The target is an RNA polymerase sigma-70 region 2 domain-containing protein from Lutibacter, possibly just one domain of it.

Target sequence: MNKKPHADNIYIEALLKNDSRVLSKIYENFSHKIVAYVKKNNGNADDAQDIIQETLVTIFHQAKEKNFILTCPFDAYFYLLCKRRWLNELKKRGNNRVTILEDDTSITVEQEQQVEETELFEQQHQLFELKFKELGKKCQELLKTSFKIKSMEKVAEILGVTYGYARKKKSQCLGKLTQLVKSSNKFHQLKEY

Starting minibinder sequence: MDISFEDIFVQYIIDVLRESPSDDEVDRLIELFESGDLNPEEREELIRELFRIYLKYFNSESQ

The two are predicted to dock like this:
């Protein structure tokens, strides 16, 4: 059975490039679930930050040295590694009597839904950016201008076209963009969450 | 006046919702967002709500 590369390999590629913007997004989008897990399991926020940092280093080495290709969502992979690393740290700190919560009930349904929604927003944003850049330059300029300036009369004036042309073209460009997003395999995978 | 790609994405969501069959509640949420009276936390929560509606719109078209 062939394992297909997941669209989230963009995070792996960004780690290889030391892209600080993507690292910040990883912390913003994925950290709260790990912080909650660590706090419920005998840790604190500083412990969670250490686990997150160490796990990112591990993923970096996997990608650099082993040609690692992610075949599942990054959040699921990242969370699993963080959870395993924290459980190992607890074993190093304590004896056999440390209670380790292995049940998924330590994560509330509401927390899971919030994590999933945040991740979905960011992934749809990344899909949008990719598809927006696939538009022709005239569509990109028209849409960007129309998003800044609410008056389509002013948009037309800035772009040197008639009002009627600007309105019709905006509708066509938005329709093309929506179809590019909607037809993407990545959109269908993300939408099913 | 440059607009970030994240702000472009939010405006795209709003424009898609405006061109869909409208719901009075959706129109009200858009007006609230555009009023500029929201603190950063309120703004983020409203963006999330508009995004949920955006996804539901596409789910209804998939049937």
């Amino acid at each position: 059975m062939n394992k297909k590369p997941h669209a989230d390999n963009i995070y792996i590629e960004a780690l290889l490039k030391n892209d600080s913007r993507v690292l910040s997004k990883i912390y913003e989008n994925f950290s709260h679930k790990i912080v909650a897990y660590v706090k419920k399991n005998n840790g604190n926020a500083d412990d969670a930050q250490d686990i997150i940092q160490e796990t990112l280093v591990t993923i970096f080495h996997q990608a650099k040295e082993k040609n690692f290709i992610l075949t599942c969502p990054f959040d699921a992979y990242f969370y699993l590694l963080c959870k395993r690393r924290w459980l190992n740290e607890l074993k190093k700190r304590g004896n056999n009597r440390v209670t380790i919560l292995e049940d998924d009930t330590s994560i509330t349904v509401e927390q899971e839904q919030q994590v999933e929604e945040t991740e979905l927003f960011e992934q749809q944003h990344q899909l949008f950016e990719l598809k927006f850049k696939e538009l022709g330059k005239k569509c990109q300029e028209l849409l960007k201008t129309s998003f800044k300036i609410k008056s389509m009369e002013k948009v037309a004036e800035i772009l040197g076209v008639t009002y009627g042309y600007a309105r019709k073209k905006k509708s066509q460009c938005l329709g093309k963009l929506t179809q590019l997003v909607k037809s993407s395999n990545k959109f269908h995978q993300l939408k099913e969450y | 006046m440059d607009i970030s790609f994240e702000d472009i994405f939010v405006q795209y969501i709003i424009d898609v919702l405006r061109e869909s069959p409208s719901d009075d509640e959706v129109d009200r949420l858009i007006e609230l967002f555009e009023s500029g009276d929201l603190n950063p936390e309120e703004r983020e929560e409203l963006i999330r709500e508009l995004f949920r509606i955006y996804l539901k719109y596409f789910n209804s078209e998939s049937q």

All structures and outcomes here come from computation, and none has been measured in an experiment.

The first mutant, Ile47→Ala, is predicted to bind about as well as the starting design, which stays in place. The binder's Ile47 rests against the target's Phe121, which alanine is too short to reach. New contacts appear elsewhere, including a salt bridge from binder Glu25 to target Lys33, and may offset the loss.

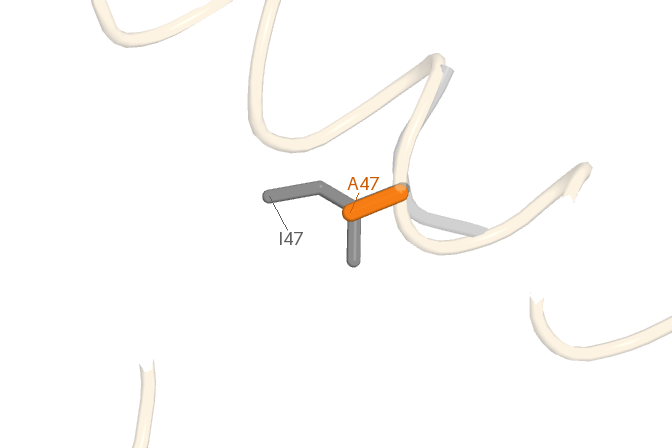
Ile47→Ala, with no target residue near enough to draw; close-ups show old side chains in gray, new ones in orange and target residues in blue. Throughout, dashed lines are the polar contacts of just the one model drawn; only those that persist from model to model count as bonds in the text.

Phe5→Tyr with Phe9→Trp gives a predicted loss and is dropped. In the binder's first helix, Trp9 keeps phenylalanine's contacts with target Phe121, Gln124, His125 and Phe128. Tyr5 still meets target Glu129, Phe132 and Lys133, but loses Phe128. The added hydroxyl may suit this largely aromatic patch poorly, or Trp9 may be too bulky; the pair cannot tell us which.

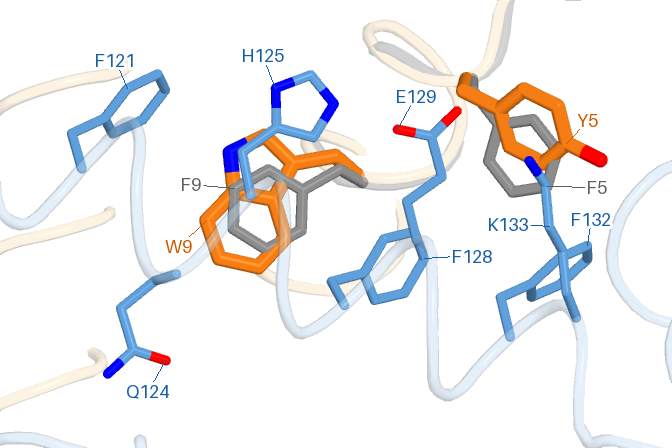
Phe5→Tyr and Phe9→Trp with target Phe121, Gln124, His125, Phe128, Glu129, Phe132 and Lys133.

Phe5→Trp is predicted to bind better and is carried forward in the best design so far. Tryptophan keeps all of phenylalanine's target partners, Phe128 included, extends to Lys144 and forms a hydrogen bond to Glu129. Its broad ring and NH donor plausibly suit a site where aromatic and charged residues meet.

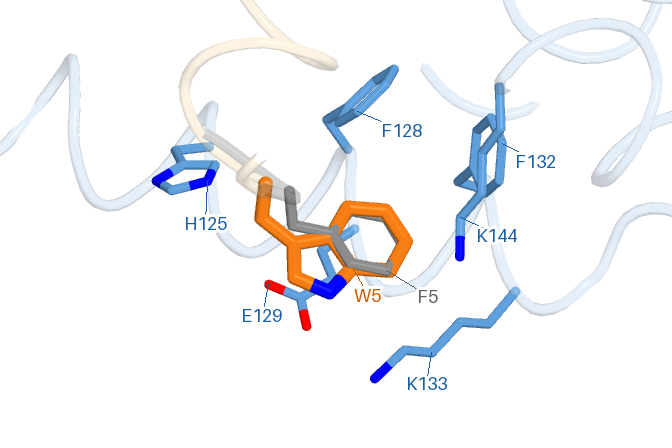
Phe5→Trp with target His125, Phe128, Glu129, Phe132, Lys133 and Lys144.

Asn39→Ser leaves predicted binding essentially unchanged and is not kept. In this binder loop, asparagine has no stable target contact, while serine forms a hydrogen bond to target Arg84. Such a bond may do little more than replace bonds to water.

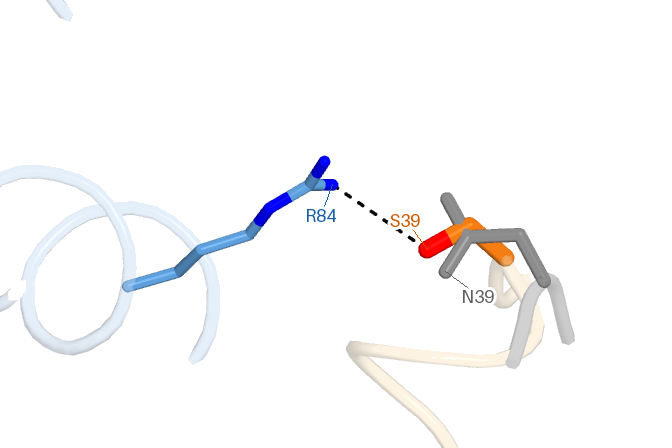
Asn39→Ser with target Arg84.

Glu41→Arg with Leu46→Glu brings a large predicted loss and is discarded. Both positions lie in the binder's third helix and lack stable target contacts before and after, so direct contacts do not explain the result. The binder does shift on the target, perhaps because reversing one charge and adding another unsettles the helix or its placement.

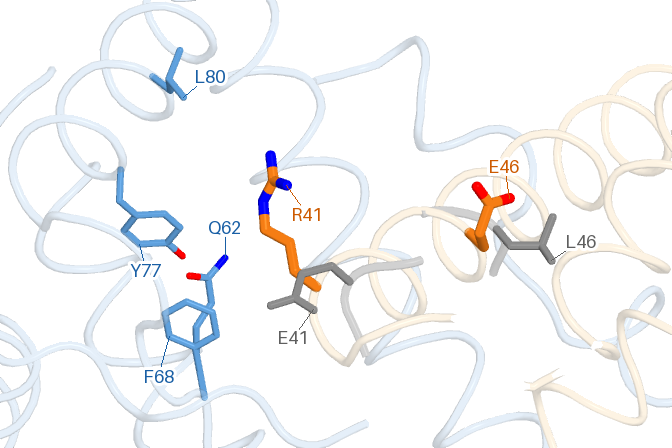
Glu41→Arg and Leu46→Glu with target Gln62, Phe68, Tyr77 and Leu80.

Asn39→Ser with Leu46→Ala is predicted to bind much like the best design so far, which is retained. Neither position holds a target contact before or after, so serine's earlier hydrogen bond does not recur. The binder moves, bringing its Asp7 into a salt bridge with target Lys40 and its Pro40 against target Leu90. Similar outcomes can evidently hide different placements.

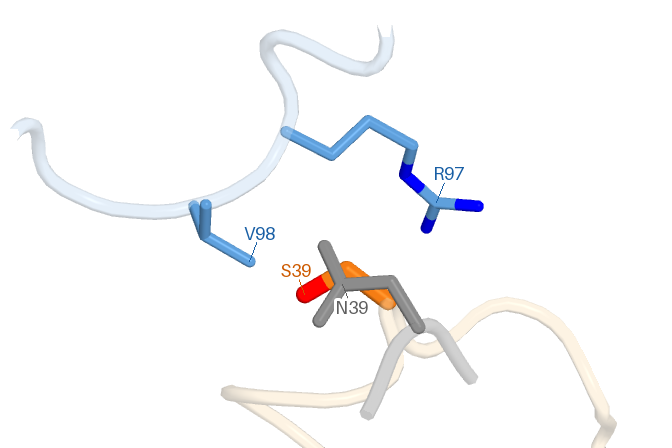
Asn39→Ser with target Arg97 and Val98.

Ile8→Ser with Arg48→Ser is predicted to bind far worse and is set aside. Binder Ile8 lies against target Phe128, Lys144 and Phe147, while Arg48 only grazes the surface around target Glu117. The mutant cannot be placed reliably, so its contacts are unknown. Putting a small polar group in isoleucine's hydrophobic site is a likely cause, though neither mutation is tested alone.

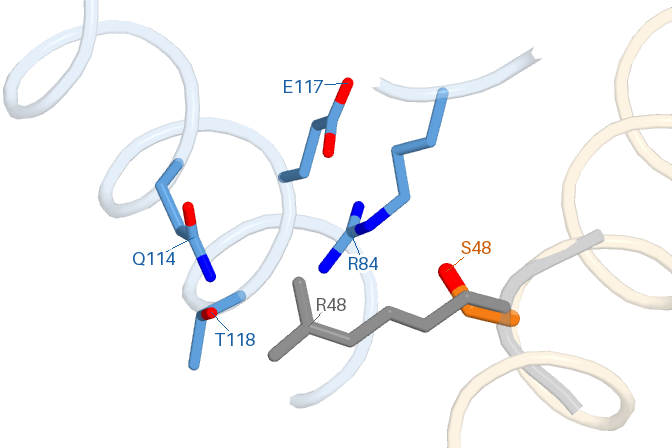
Arg48→Ser, overlaid on the earlier design's placement, with target Arg84, Gln114, Glu117 and Thr118.

Glu42→Tyr with Glu49→Tyr produces a predicted loss, and both glutamates stay. Binder Glu42 lies against target Tyr77, and Glu49 forms a salt bridge with target Lys83. Neither tyrosine finds a lasting partner. Removing the charge that pairs with Lys83 may be part of the cost.

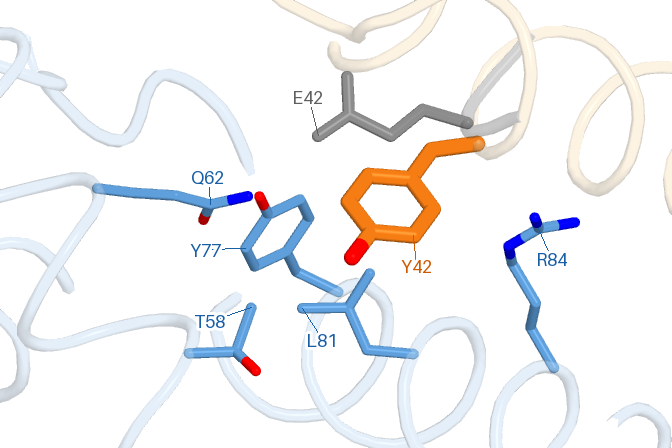
Glu42→Tyr with target Thr58, Gln62, Tyr77, Leu81 and Arg84.

Glu42→Arg makes no clear difference to predicted binding and is not adopted. Arginine also gives up the contact with target Tyr77, so that contact seems dispensable. This points suspicion for the previous loss toward position 49, although tyrosine at 42 could carry its own penalty.

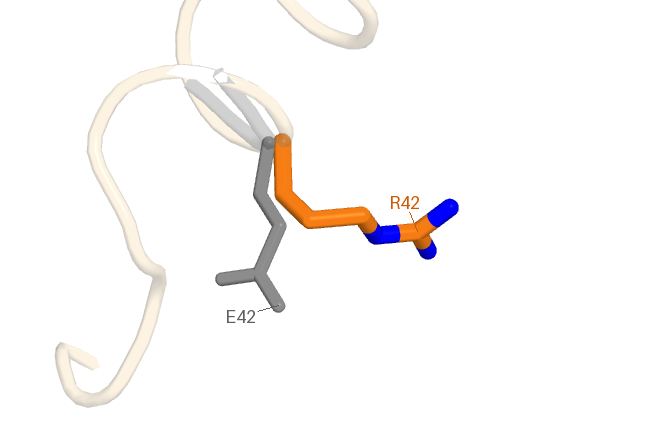
Glu42→Arg, with no target residue close enough to be drawn.

For Glu41→Gln, predicted binding holds level, and the best design so far stands. Glutamate has no stable target contact here, whereas neutral glutamine settles against target Phe68 and Tyr77. The negative charge appears unnecessary, and the added contact brings no evident benefit.

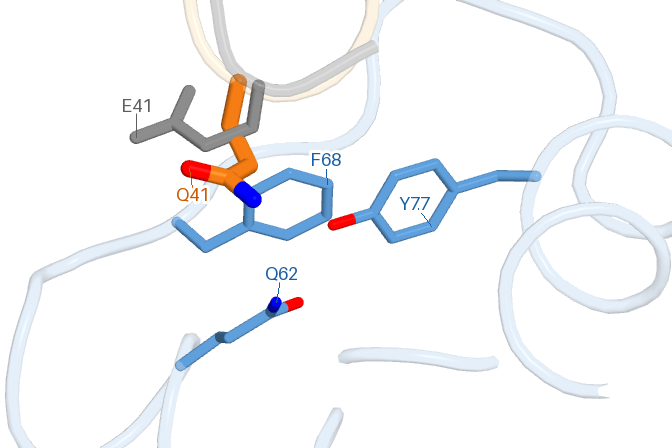
Glu41→Gln with target Gln62, Phe68 and Tyr77.

Phe58→Met with Asn59→Arg yields a predicted gain, and both mutations are carried forward. Near the end of the binder's third helix, Phe58 touches only target Thr178 in the preceding model. Met58 also reaches Val181, Lys182 and Phe187, perhaps because a flexible chain follows this surface better than a rigid ring. Arg59 trades asparagine's contact with target Gln189 for contact with Lys191 and a hydrogen bond to its backbone. Either mutation could be responsible. Meanwhile binder Trp5 loses its hydrogen bond and its contacts with target Lys133 and Lys144, which suggests these are not essential.

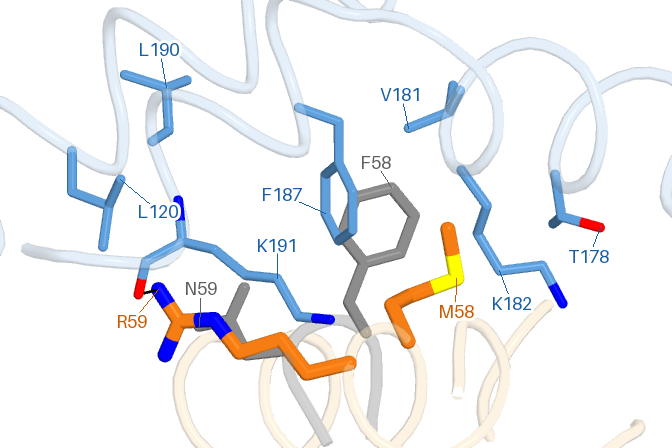
Phe58→Met and Asn59→Arg with target Leu120, Thr178, Val181, Lys182, Phe187, Leu190 and Lys191.

Ile8→Met with Arg48→His is predicted to bind better, and the pair joins the best design so far. Met8 keeps isoleucine's contacts with target Phe128, Lys144 and Phe147 and adds Phe132, as a longer hydrophobic chain might. Where Arg48 only brushes target Gln114 and Glu117, His48 lies against Phe121. Binder Trp5 also regains its hydrogen bond to target Glu129. Both new side chains meet aromatic rings, a plausible source of the gain, but their shares cannot be separated.

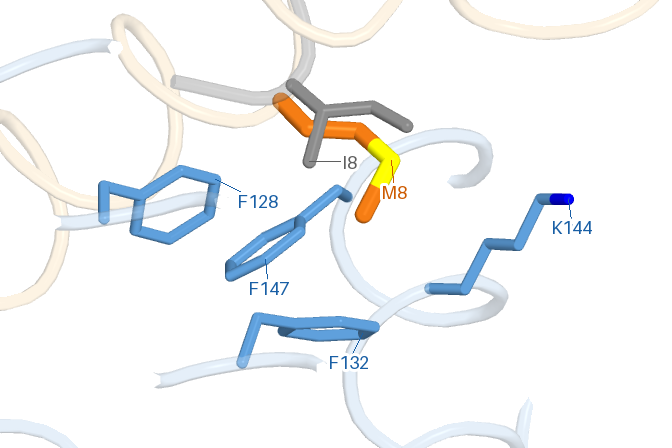
Ile8→Met with target Phe128, Phe132, Lys144 and Phe147.

A mutant combining Ile3→Asp and Glu42→Trp shows a large predicted loss and goes no further. Ile3, in the binder's opening loop, covers target Lys144, Phe147 and Lys148, and aspartate holds none of them despite the nearby positive charges. Glu42 by now touches target Leu81 and forms a salt bridge with Arg84, while tryptophan merely skims Tyr77. Since arginine was tolerated at 42 earlier, losing Ile3's hydrophobic contact or adding tryptophan's bulk seems a likelier cause than losing the glutamate's charge.

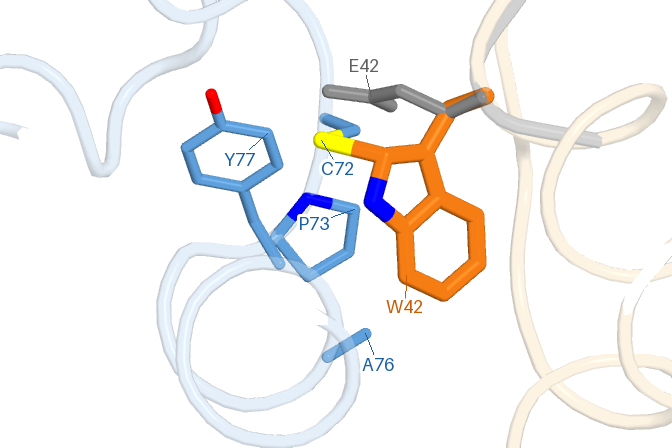
Glu42→Trp with target Cys72, Pro73, Ala76 and Tyr77.

Asp37→Lys with Phe51→Gly comes out about even in predicted binding and is not kept. Lys37 gives up aspartate's hydrogen bonds to target Thr71 and its contact with Phe68. Gly51 keeps only a trace of phenylalanine's contact with the target's Leu120, Phe121 and Gln124 patch. The binder shifts and its Leu55 reaches target Phe187, but the contacts do not explain why removing so much costs so little.

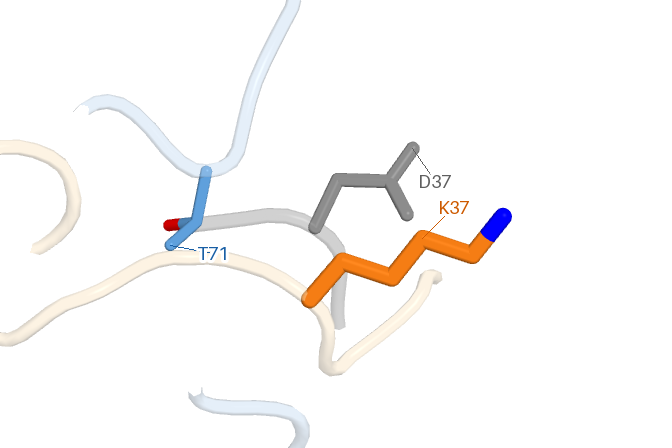
Asp37→Lys with target Thr71.

With Arg52→Met and Glu61→Lys, predicted binding is again much the same, and neither is retained. Met52 still touches target Glu117, losing arginine's salt bridge to it but also the unfavorable closeness to target Lys83. Lys61 replaces a salt bridge and backbone hydrogen bond to target Lys182 with a pairing of like charges. The effects may partly cancel, or these charge pairs may simply count for little.

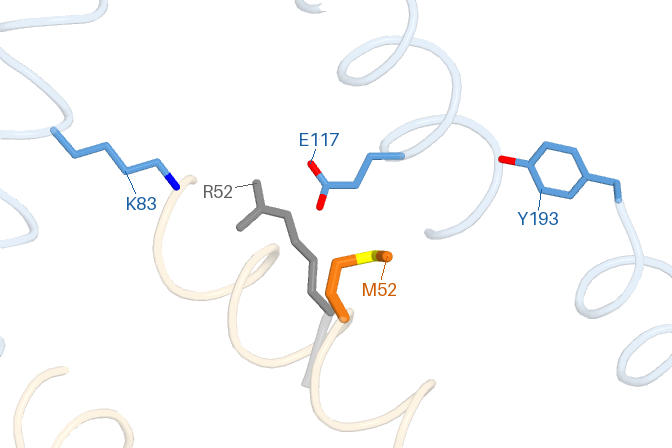
Arg52→Met with target Lys83, Glu117 and Tyr193.

Leu46→Phe with Tyr54→Arg is predicted to bind far worse and is dropped. Binder Leu46 now rests on target Leu80, and Tyr54 lightly touches target Val181. No dependable placement emerges for the mutant. Alanine was tolerated at 46, so phenylalanine may be too large there, or Arg54 may disturb the binder's own packing.

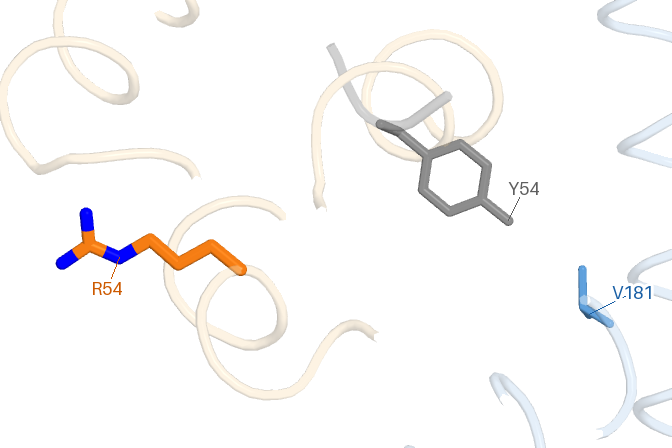
Tyr54→Arg, overlaid on the earlier design's placement, with target Val181.

The overall best design carries Phe5→Trp, Ile8→Met, Arg48→His, Phe58→Met and Asn59→Arg. It is predicted to bind far better than the starting design, and its interface is modelled with confidence.

Final sequence: MDISWEDMFVQYIIDVLRESPSDDEVDRLIELFESGDLNPEEREELIHELFRIYLKYMRSESQ

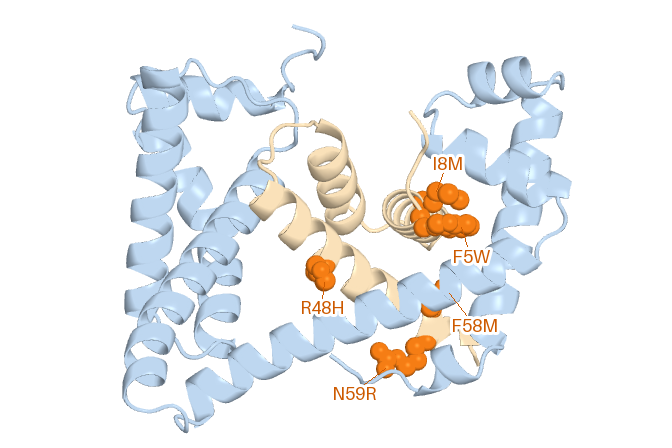
The final complex, with the target in pale blue, the binder in pale orange and the side chains that differ from the start as orange spheres.

For this target, the predictions favor above all a hydrophobic face on the binder's first helix and the loop before it. Ile3, Trp5, Met8, Phe9 and Tyr12 together cover target Phe121, Phe128, Phe132, Phe147 and Leu174. Tryptophan at 5 is the only mutation with a predicted gain on its own. Positions 3 and 8 appear to need nonpolar chains, while the rings at 9 and 12 are supported mainly by their contacts.

On the third helix, the predictions favor histidine at 48 against target Phe121, flexible methionine at 58 by target Val181 and Phe187, and arginine at 59, though each arrived with a second mutation. Glu49, opposite target Lys83, seems worth keeping. Positions 37, 39, 47, 51, 52 and 61 tolerate the replacements tried, so a modelled contact need not be an important one.

The mutations to avoid are aspartate at 3, serine at 8 or 48, tyrosine at 5 with tryptophan at 9, aromatic rings at 42, 46 or 49, glutamate at 46, and arginine at 41 or 54. Every predicted loss comes from a double mutant, so these are cautions about pairs, and any one member may be harmless.